A surface that mixes exposed hydrophobic side chains with polar groups poses a double problem: a binder must cover the former without leaving the latter buried and short of hydrogen-bond partners. The site considered here, on a discoidin domain-containing protein from Undibacterium, is such a surface, and the binder is a nanobody (VHH). All structures and effects on binding described here are computed predictions, not measurements.

The target sequence is: MVSGVLPRTVAKVIAYDSQTVSDGAANVLNDNPMNAWTSADSAFPHYLTVDLGGVRQVNGLSYLPKQEARSNIYEGNIANYQVLVSLDAINWSLMGQGSWAKTISMSSVNFSTVNARYVKLLALSEVNGGRVVSAAEVRVLGS

The starting nanobody is: QVQLQESGGGLVQPGGSLRLSCAASGTIFIILAMGWYRQAPGKERELVASIFSNGSTSYAESVEGRFTISRDNVKNTLYLQMNSLKPEDTAMYYCRDFITDSWGQGTQVTVSS

Predicted starting complex, target first:
């Protein structure tokens, strides 16, 4: 079974908890690591939902943190996360969870292949205990 | 579809306590990610507390240490224990399921002497 990035031209972000004016949630799918989604400063969760444009065989998700550095290059990095999938956006299954380390590199989670159309990345914490998360890219993996 | 119904609001004196409940119904339901919002007159809705499937929680700074979110997965009920209430906590309180984006109808909490 070959895992790779699922088609992105038909994928859309269809839901999110919050975003800033300059850093909208759609930026996670545009293959431009120099822009990003940034959430509002609020209690968790911060999340986004991707519609893959059809039912796909999904087996993972990768996350690229915001690449534009300020005084703290890890500011906004997701730490504790969950990945949920759904065929209908009504019935959801938790497929992956964990905590990502501080890095500017891509982080990933892989799980058993499942048929899904919708994928939700749910952030539960930020690496420094902050209340804002960001993402330059979110890539859904599968075959 | 998940239906959410809040209860337990009311009038309380400053320094007092209230416990809000949010009953989830419709189908068998396991609480995966739910929270409480509040909205004071003329203000935007504000997320005050969340609980996740692994038991971890998140709170707004304004309520941390005073409010405690919890759940009962057998009863499919979300709770908010509110202690040391202040007039600033006066608001309509709503529960939300973050997975389905479902909202309850709200329950009024009023803190006044």
């Amino acid at each position: 079974m070959v895992s790779g990035v699922l088609p992105r031209t038909v994928a859309k972000v269809i839901a999110y908890d919050s975003q800033t004016v300059s850093d909208g949630a759609a930026n996670v799918l545009n293959d431009n690591p120099m822009n990003a989604w940034t959430s509002a400063d609020s209690a968790f969760p911060h999340y986004l939902t991707v519609d893959l444009g059809g039912v796909r065989q999904v087996n993972g998700l990768s996350y690229l943190p915001k690449q534009e550095a300020r005084s703290n290059i890890y500011e906004g990095n997701i730490a504790n996360y969950q990945v949920l999938v759904s065929l209908d956006a009504i019935n959801w299954s938790l497929m992956g969870q964990g905590s990502w380390a501080k890095t500017i590199s891509m982080s990933s989670v892989n799980f058993s292949t499942v048929n899904a159309r919708y994928v939700k990345l749910l952030a539960l914490s930020e690496v420094n205990g902050g209340r804002v998360v960001s993402a330059a890219e979110v890539r859904v993996l599968g075959s | 579809q998940v239906q959410l119904q809040e209860s337990g609001g009311g009038l309380v004196q400053p320094g007092g306590s209230l416990r809000l409940s949010c009953a989830a119904s419709g189908t068998i339901f396991i609480i995966l990610a739910m929270g409480w919002y509040r909205q004071a007159p003329g203000k935007e809705r504000e997320l005050v507390a969340s609980i996740f499937s692994n038991g971890s929680t998140s709170y707004a700074e304004s309520v941390e240490g005073r409010f405690t979110i919890s759940r009962d997965n057998v009863k499919n009920t979300l709770y908010l224990q509110m202690n040391s209430l202040k007039p600033e906590d006066t608001a309509m309180y709503y529960c939300r399921d973050f997975i389905t984006d479902s909202w309850g109808q709200g329950t009024q909490v009023t803190v006044s002497s």

Residues are numbered sequentially along each chain, not by an antibody scheme. In the starting complex, nanobody F52 in CDR2 lies against target F44, P45 and L124. Nearby, nanobody S50 and S58 hydrogen-bond to the backbone of target F44, and S53 to target Q82. From CDR3, F98 rests on target P45 and I99 on target L84 and W92, while R96 and D101 hydrogen-bond to target Y47. Framework L47 touches target A43. Each variant is made from the best design so far and compared with it.

The variant S58D puts a carboxylate in place of the CDR2 serine that touches target F44 and bonds to its backbone. The predicted effect is negative, and serine stays. The variant cannot be placed on the target with confidence, so its contacts are unknown. A plausible reason is that a small, neutral hydroxyl fits against this loop better than a larger, charged group that is costly to remove from water.

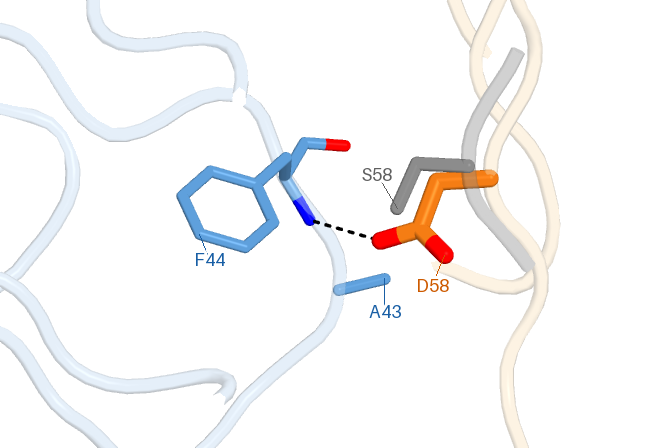
S58D is shown beside target A43 and F44, with the old side chain in gray, the new one in orange and target residues in blue. In every panel, a dashed line is a polar contact in that particular model; the text counts only contacts that most of the models share.

In CDR1, I28T replaces an isoleucine that makes no consistent contact with the target. The variant is predicted to bind more tightly and becomes the best design so far. Threonine makes no consistent contact either, so the interface does not explain the gain. It keeps the branched shape of isoleucine while adding polarity, which may suit the loop or its exposure to solvent.

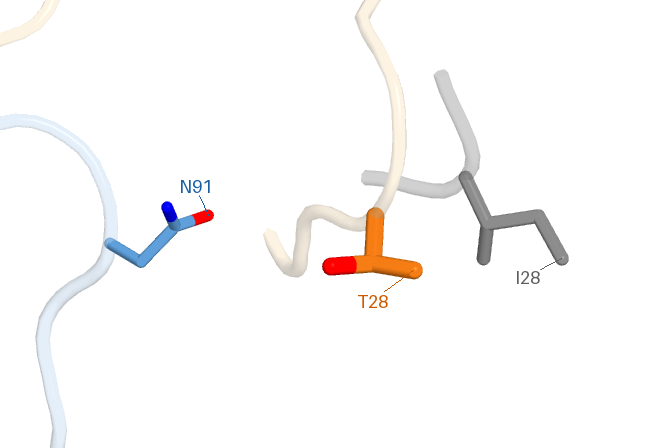
I28T is shown with target N91.

The neighboring mutation F29S removes an aromatic ring that also has no lasting contact with the target. It is expected to enhance affinity and is carried forward, giving I28T/F29S. The serine finds no steady partner on the target. Any benefit is presumably indirect, perhaps through the conformation that CDR1 adopts.

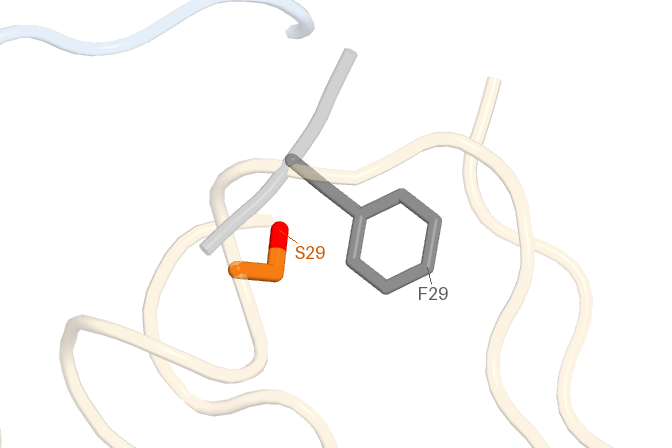
F29S is shown with the earlier binder laid onto the new pose and no target residue near enough to draw.

F52Q exchanges the CDR2 ring that lies against target F44, P45 and L124 for a flexible amide. This mutation is predicted to be strongly deleterious and is dropped. No reliable binding geometry emerges. These target residues form a nonpolar patch, and glutamine probably cannot reproduce the broad, rigid hydrophobic face that phenylalanine presents to it.

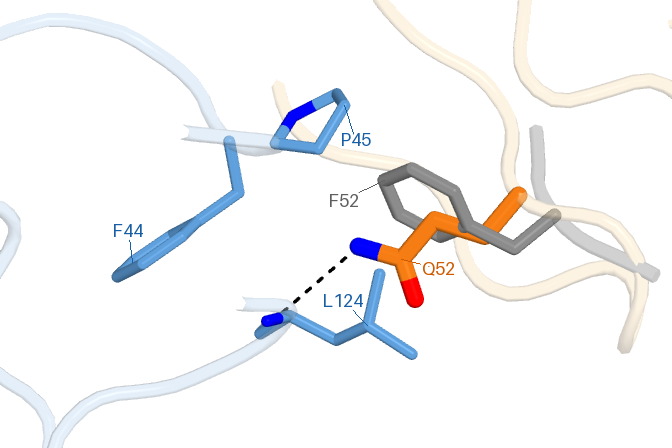
F52Q is shown with target F44, P45 and L124.

S58M introduces a long, nonpolar side chain where serine contacts target F44 and hydrogen-bonds to its backbone. The variant is predicted to bind much more weakly, leaving I28T/F29S as the best design so far. Its placement is too uncertain for contacts to be assigned. Methionine and aspartate differ greatly in polarity, but both are larger than serine and lack its hydroxyl, which suggests that size and hydrogen bonding matter here.

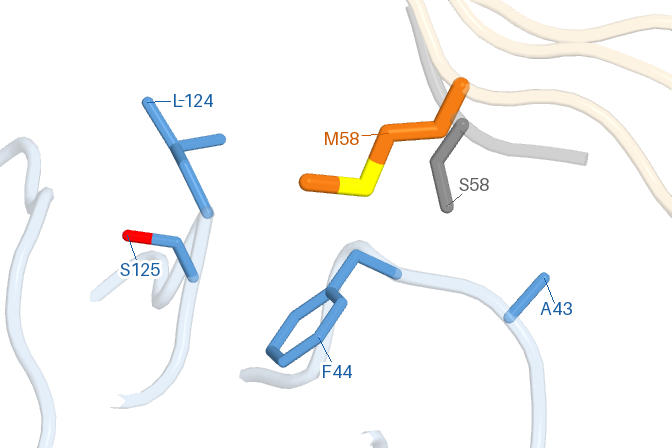
S58M is shown with target A43, F44, L124 and S125.

With F52W, a larger aromatic system replaces the phenyl ring that covers target F44, P45 and L124. The predicted effect is strongly negative, and phenylalanine is retained. The variant has no dependable pose from which to read a cause. Aromatic character alone appears insufficient, and the indole may be too bulky to sit on the patch while the surrounding serines reach their partners.

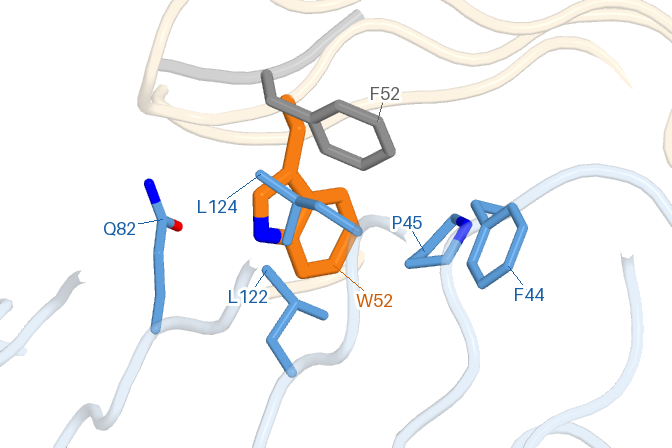
F52W is laid onto the earlier design's pose, with target F44, P45, Q82, L122 and L124.

Y59T shortens a CDR2 residue whose backbone hydrogen-bonds to target R131. It is expected to reduce affinity and is not kept. T59 only grazes target A43 and R131, and the hydrogen bond is no longer seen. Threonine has the same backbone groups as tyrosine, so the tyrosine side chain may help to hold this stretch of main chain in position.

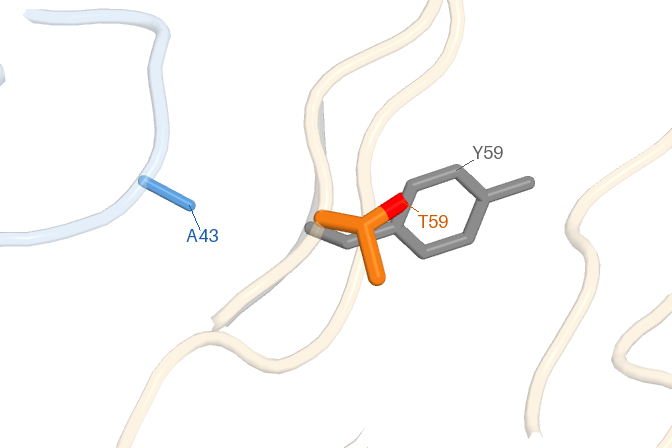
Y59T is shown with target A43.

In CDR3, F98H alters a residue that, in the best design so far, rests against target P45 and Y47 and bonds through its backbone to target K120. The mutation is predicted to be beneficial, and the design becomes I28T/F29S/F98H. H98 keeps only the contact with P45. Next to it, nanobody I99 gains contact with target L122 and loses a backbone hydrogen bond to target W92. The smaller, more polar ring may let the loop settle differently, but this mixture of gains and losses does not clearly account for the improvement.

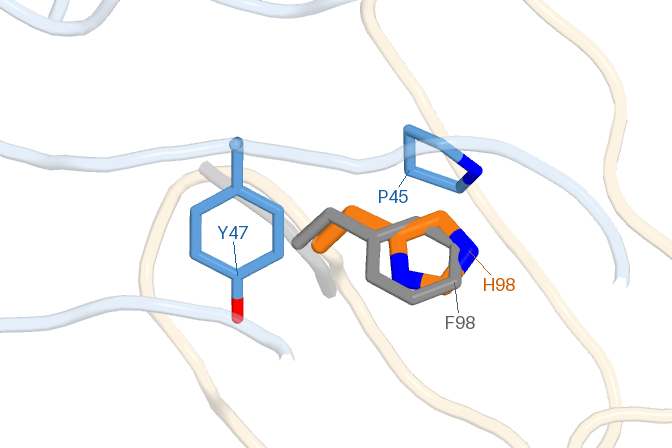
F98H is shown with target P45 and Y47.

F52G removes the whole side chain that meets target F44, P45 and L124. Much weaker binding is predicted, and the variant is set aside. Its position on the target is uncertain. Glycine would leave the nonpolar patch uncovered and could also loosen CDR2. Together with the tryptophan result, this suggests that the position needs a close match in size.

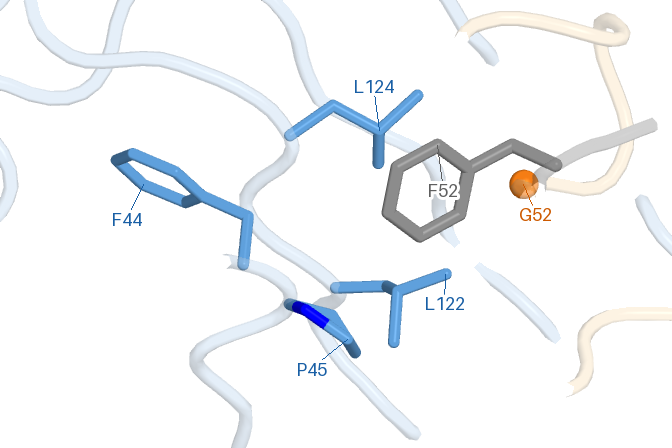
F52G is laid onto the earlier design's pose, with target F44, P45, L122 and L124.

S56I places a branched hydrophobic group at a CDR2 position where serine only brushes target L124. The change is predicted to be neutral, so it is not carried forward. I56 lies against target N80 and L124, and nanobody F52 gains contact with target L122, but the hydrogen bond from nanobody D101 to target Y47 disappears. The added packing and the lost polar interaction may roughly cancel.

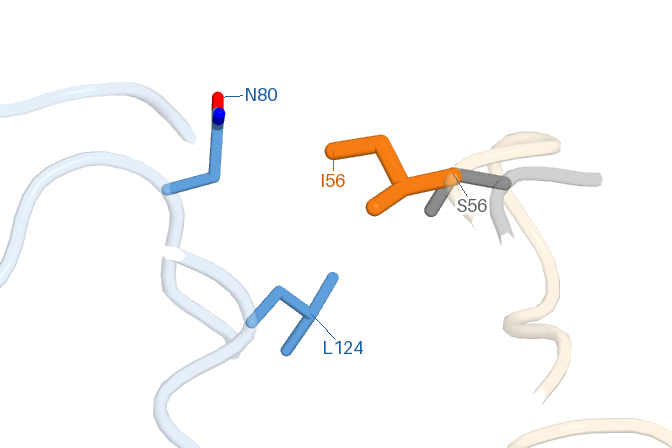
S56I is shown with target N80 and L124.

In the same loop, N54G removes an amide that lightly touches target Q82, Q97 and L124. The variant is predicted to bind more weakly, and asparagine stays. G54 has no consistent target contact, and the adjacent S53 loses its hydrogen bond to target Q82, although nanobody D101 gains a salt bridge with target K120. Asparagine may therefore matter less for its own contacts than for maintaining a turn that presents S53 to the target.

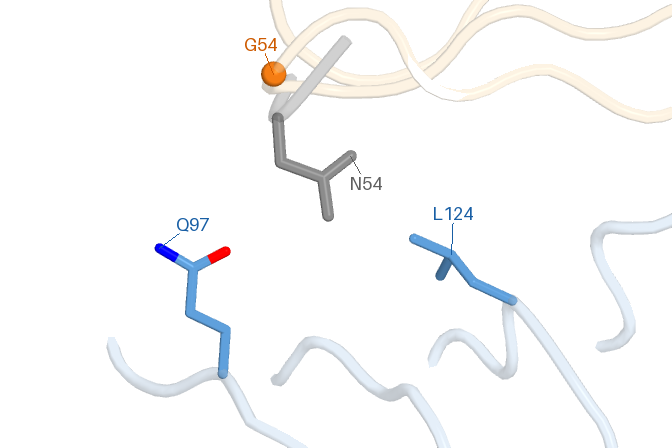
N54G is shown with target Q97 and L124.

D101E adds a methylene group to the CDR3 acid that hydrogen-bonds to target Y47. The predicted effect is positive, making I28T/F29S/F98H/D101E the best design so far. E101 keeps the hydrogen bond and also lies against the tyrosine. The longer side chain probably supplies nonpolar contact while still allowing its carboxylate to reach the same partner, with no change in charge.

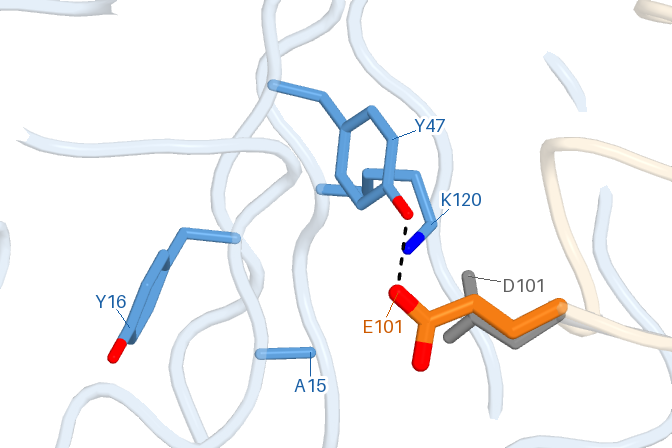
D101E is shown with target A15, Y16, Y47 and K120.

S58M is now made in a background that includes F98H and D101E, where S58 still touches target F44 and bonds to its backbone. It is expected to reduce affinity greatly and is discarded. This time the contacts can be read: methionine touches F44 but makes no hydrogen bond, and nanobody framework residue E61 loses contact with target R131. Hydrophobic contact apparently cannot replace the serine's bond, and the extra bulk may displace the adjoining segment.

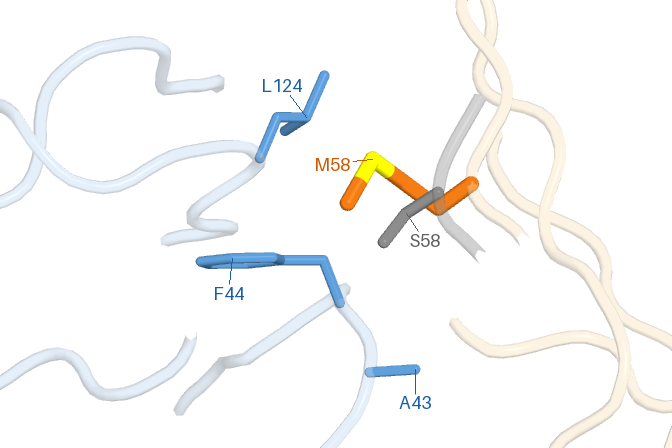
S58M is shown with target A43, F44 and L124.

F52Y adds a hydroxyl to the ring that sits on target F44, P45 and L124. The mutation is predicted to be strongly deleterious, so F52 remains. Y52 still contacts P45 and L124 and now hydrogen-bonds to the backbone of F44. However, nanobody S58 loses its own bond to that backbone, and E61 loses contact with target R131. The tyrosine hydroxyl seems to compete with the serine, illustrating how a new hydrogen bond can come at the expense of an existing network.

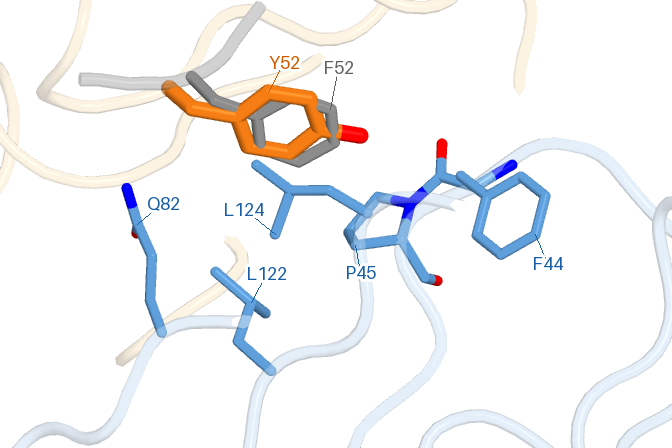
F52Y is shown with target F44, P45, Q82, L122 and L124.

S53P substitutes proline for the CDR2 serine that hydrogen-bonds to target Q82. The variant is predicted to bind far more weakly and is not adopted. The nanobody is modelled in a different pose, with P53 against target P33, M34 and Q67. Proline removes both the hydroxyl and the backbone NH and restricts the main chain, so it probably disrupts the loop arrangement that fits the original site.

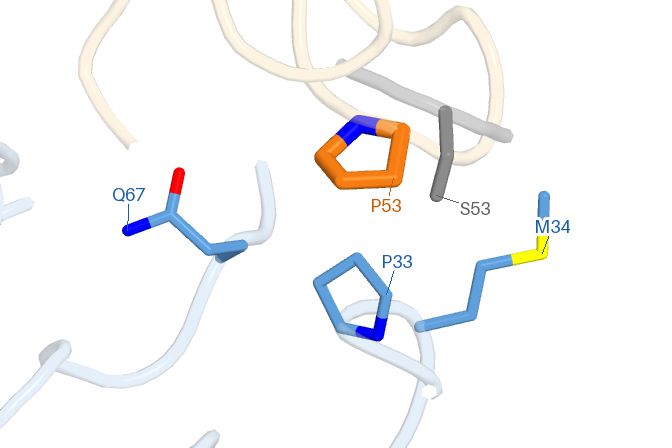
S53P is shown with target P33, M34 and Q67, with the earlier binder laid onto the new pose.

The best design overall is I28T/F29S/F98H/D101E. It is predicted to bind much more tightly than the starting nanobody, and its interface is modelled with confidence.

Its sequence is: QVQLQESGGGLVQPGGSLRLSCAASGTTSIILAMGWYRQAPGKERELVASIFSNGSTSYAESVEGRFTISRDNVKNTLYLQMNSLKPEDTAMYYCRDHITESWGQGTQVTVSS

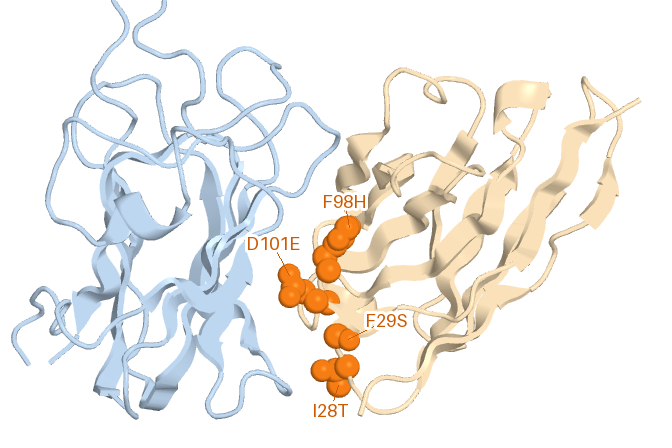
The whole final complex is shown with the target in pale blue, the nanobody in pale orange and the side chains of I28T/F29S/F98H/D101E as orange spheres.

The predictions favor a binder that covers this target's nonpolar patches with closely fitting side chains and preserves the hydrogen bonds around them. In CDR2, this means phenylalanine at position 52 against target F44, P45 and L124, serines at 50 and 58 for the backbone of target F44, and serine at 53 for target Q82. Nanobody N54 and Y59 appear to support this arrangement. In CDR3, histidine is preferred to phenylalanine at 98, over target P45, and glutamate to aspartate at 101, against target Y47. Nanobody L32 and I99 cover target L84 and W92, with I99 also reaching target K120 and L122, while framework L47 and E61 meet target A43 and R131. The roles of these residues, like that of S50, rest on modelled contacts alone, since they are not varied. At CDR1 positions 28 and 29, which make no steady contact, small polar residues are favored over the original hydrophobic ones.

The predictions argue against shrinking, enlarging or adding polarity to the ring at nanobody position 52, against a longer or charged side chain at 58, and against proline at 53, glycine at 54 or threonine at 59. Added hydrophobic bulk at 56 brings no predicted gain. New contacts appear most useful when, as with E101, they leave the existing hydrogen bonds intact.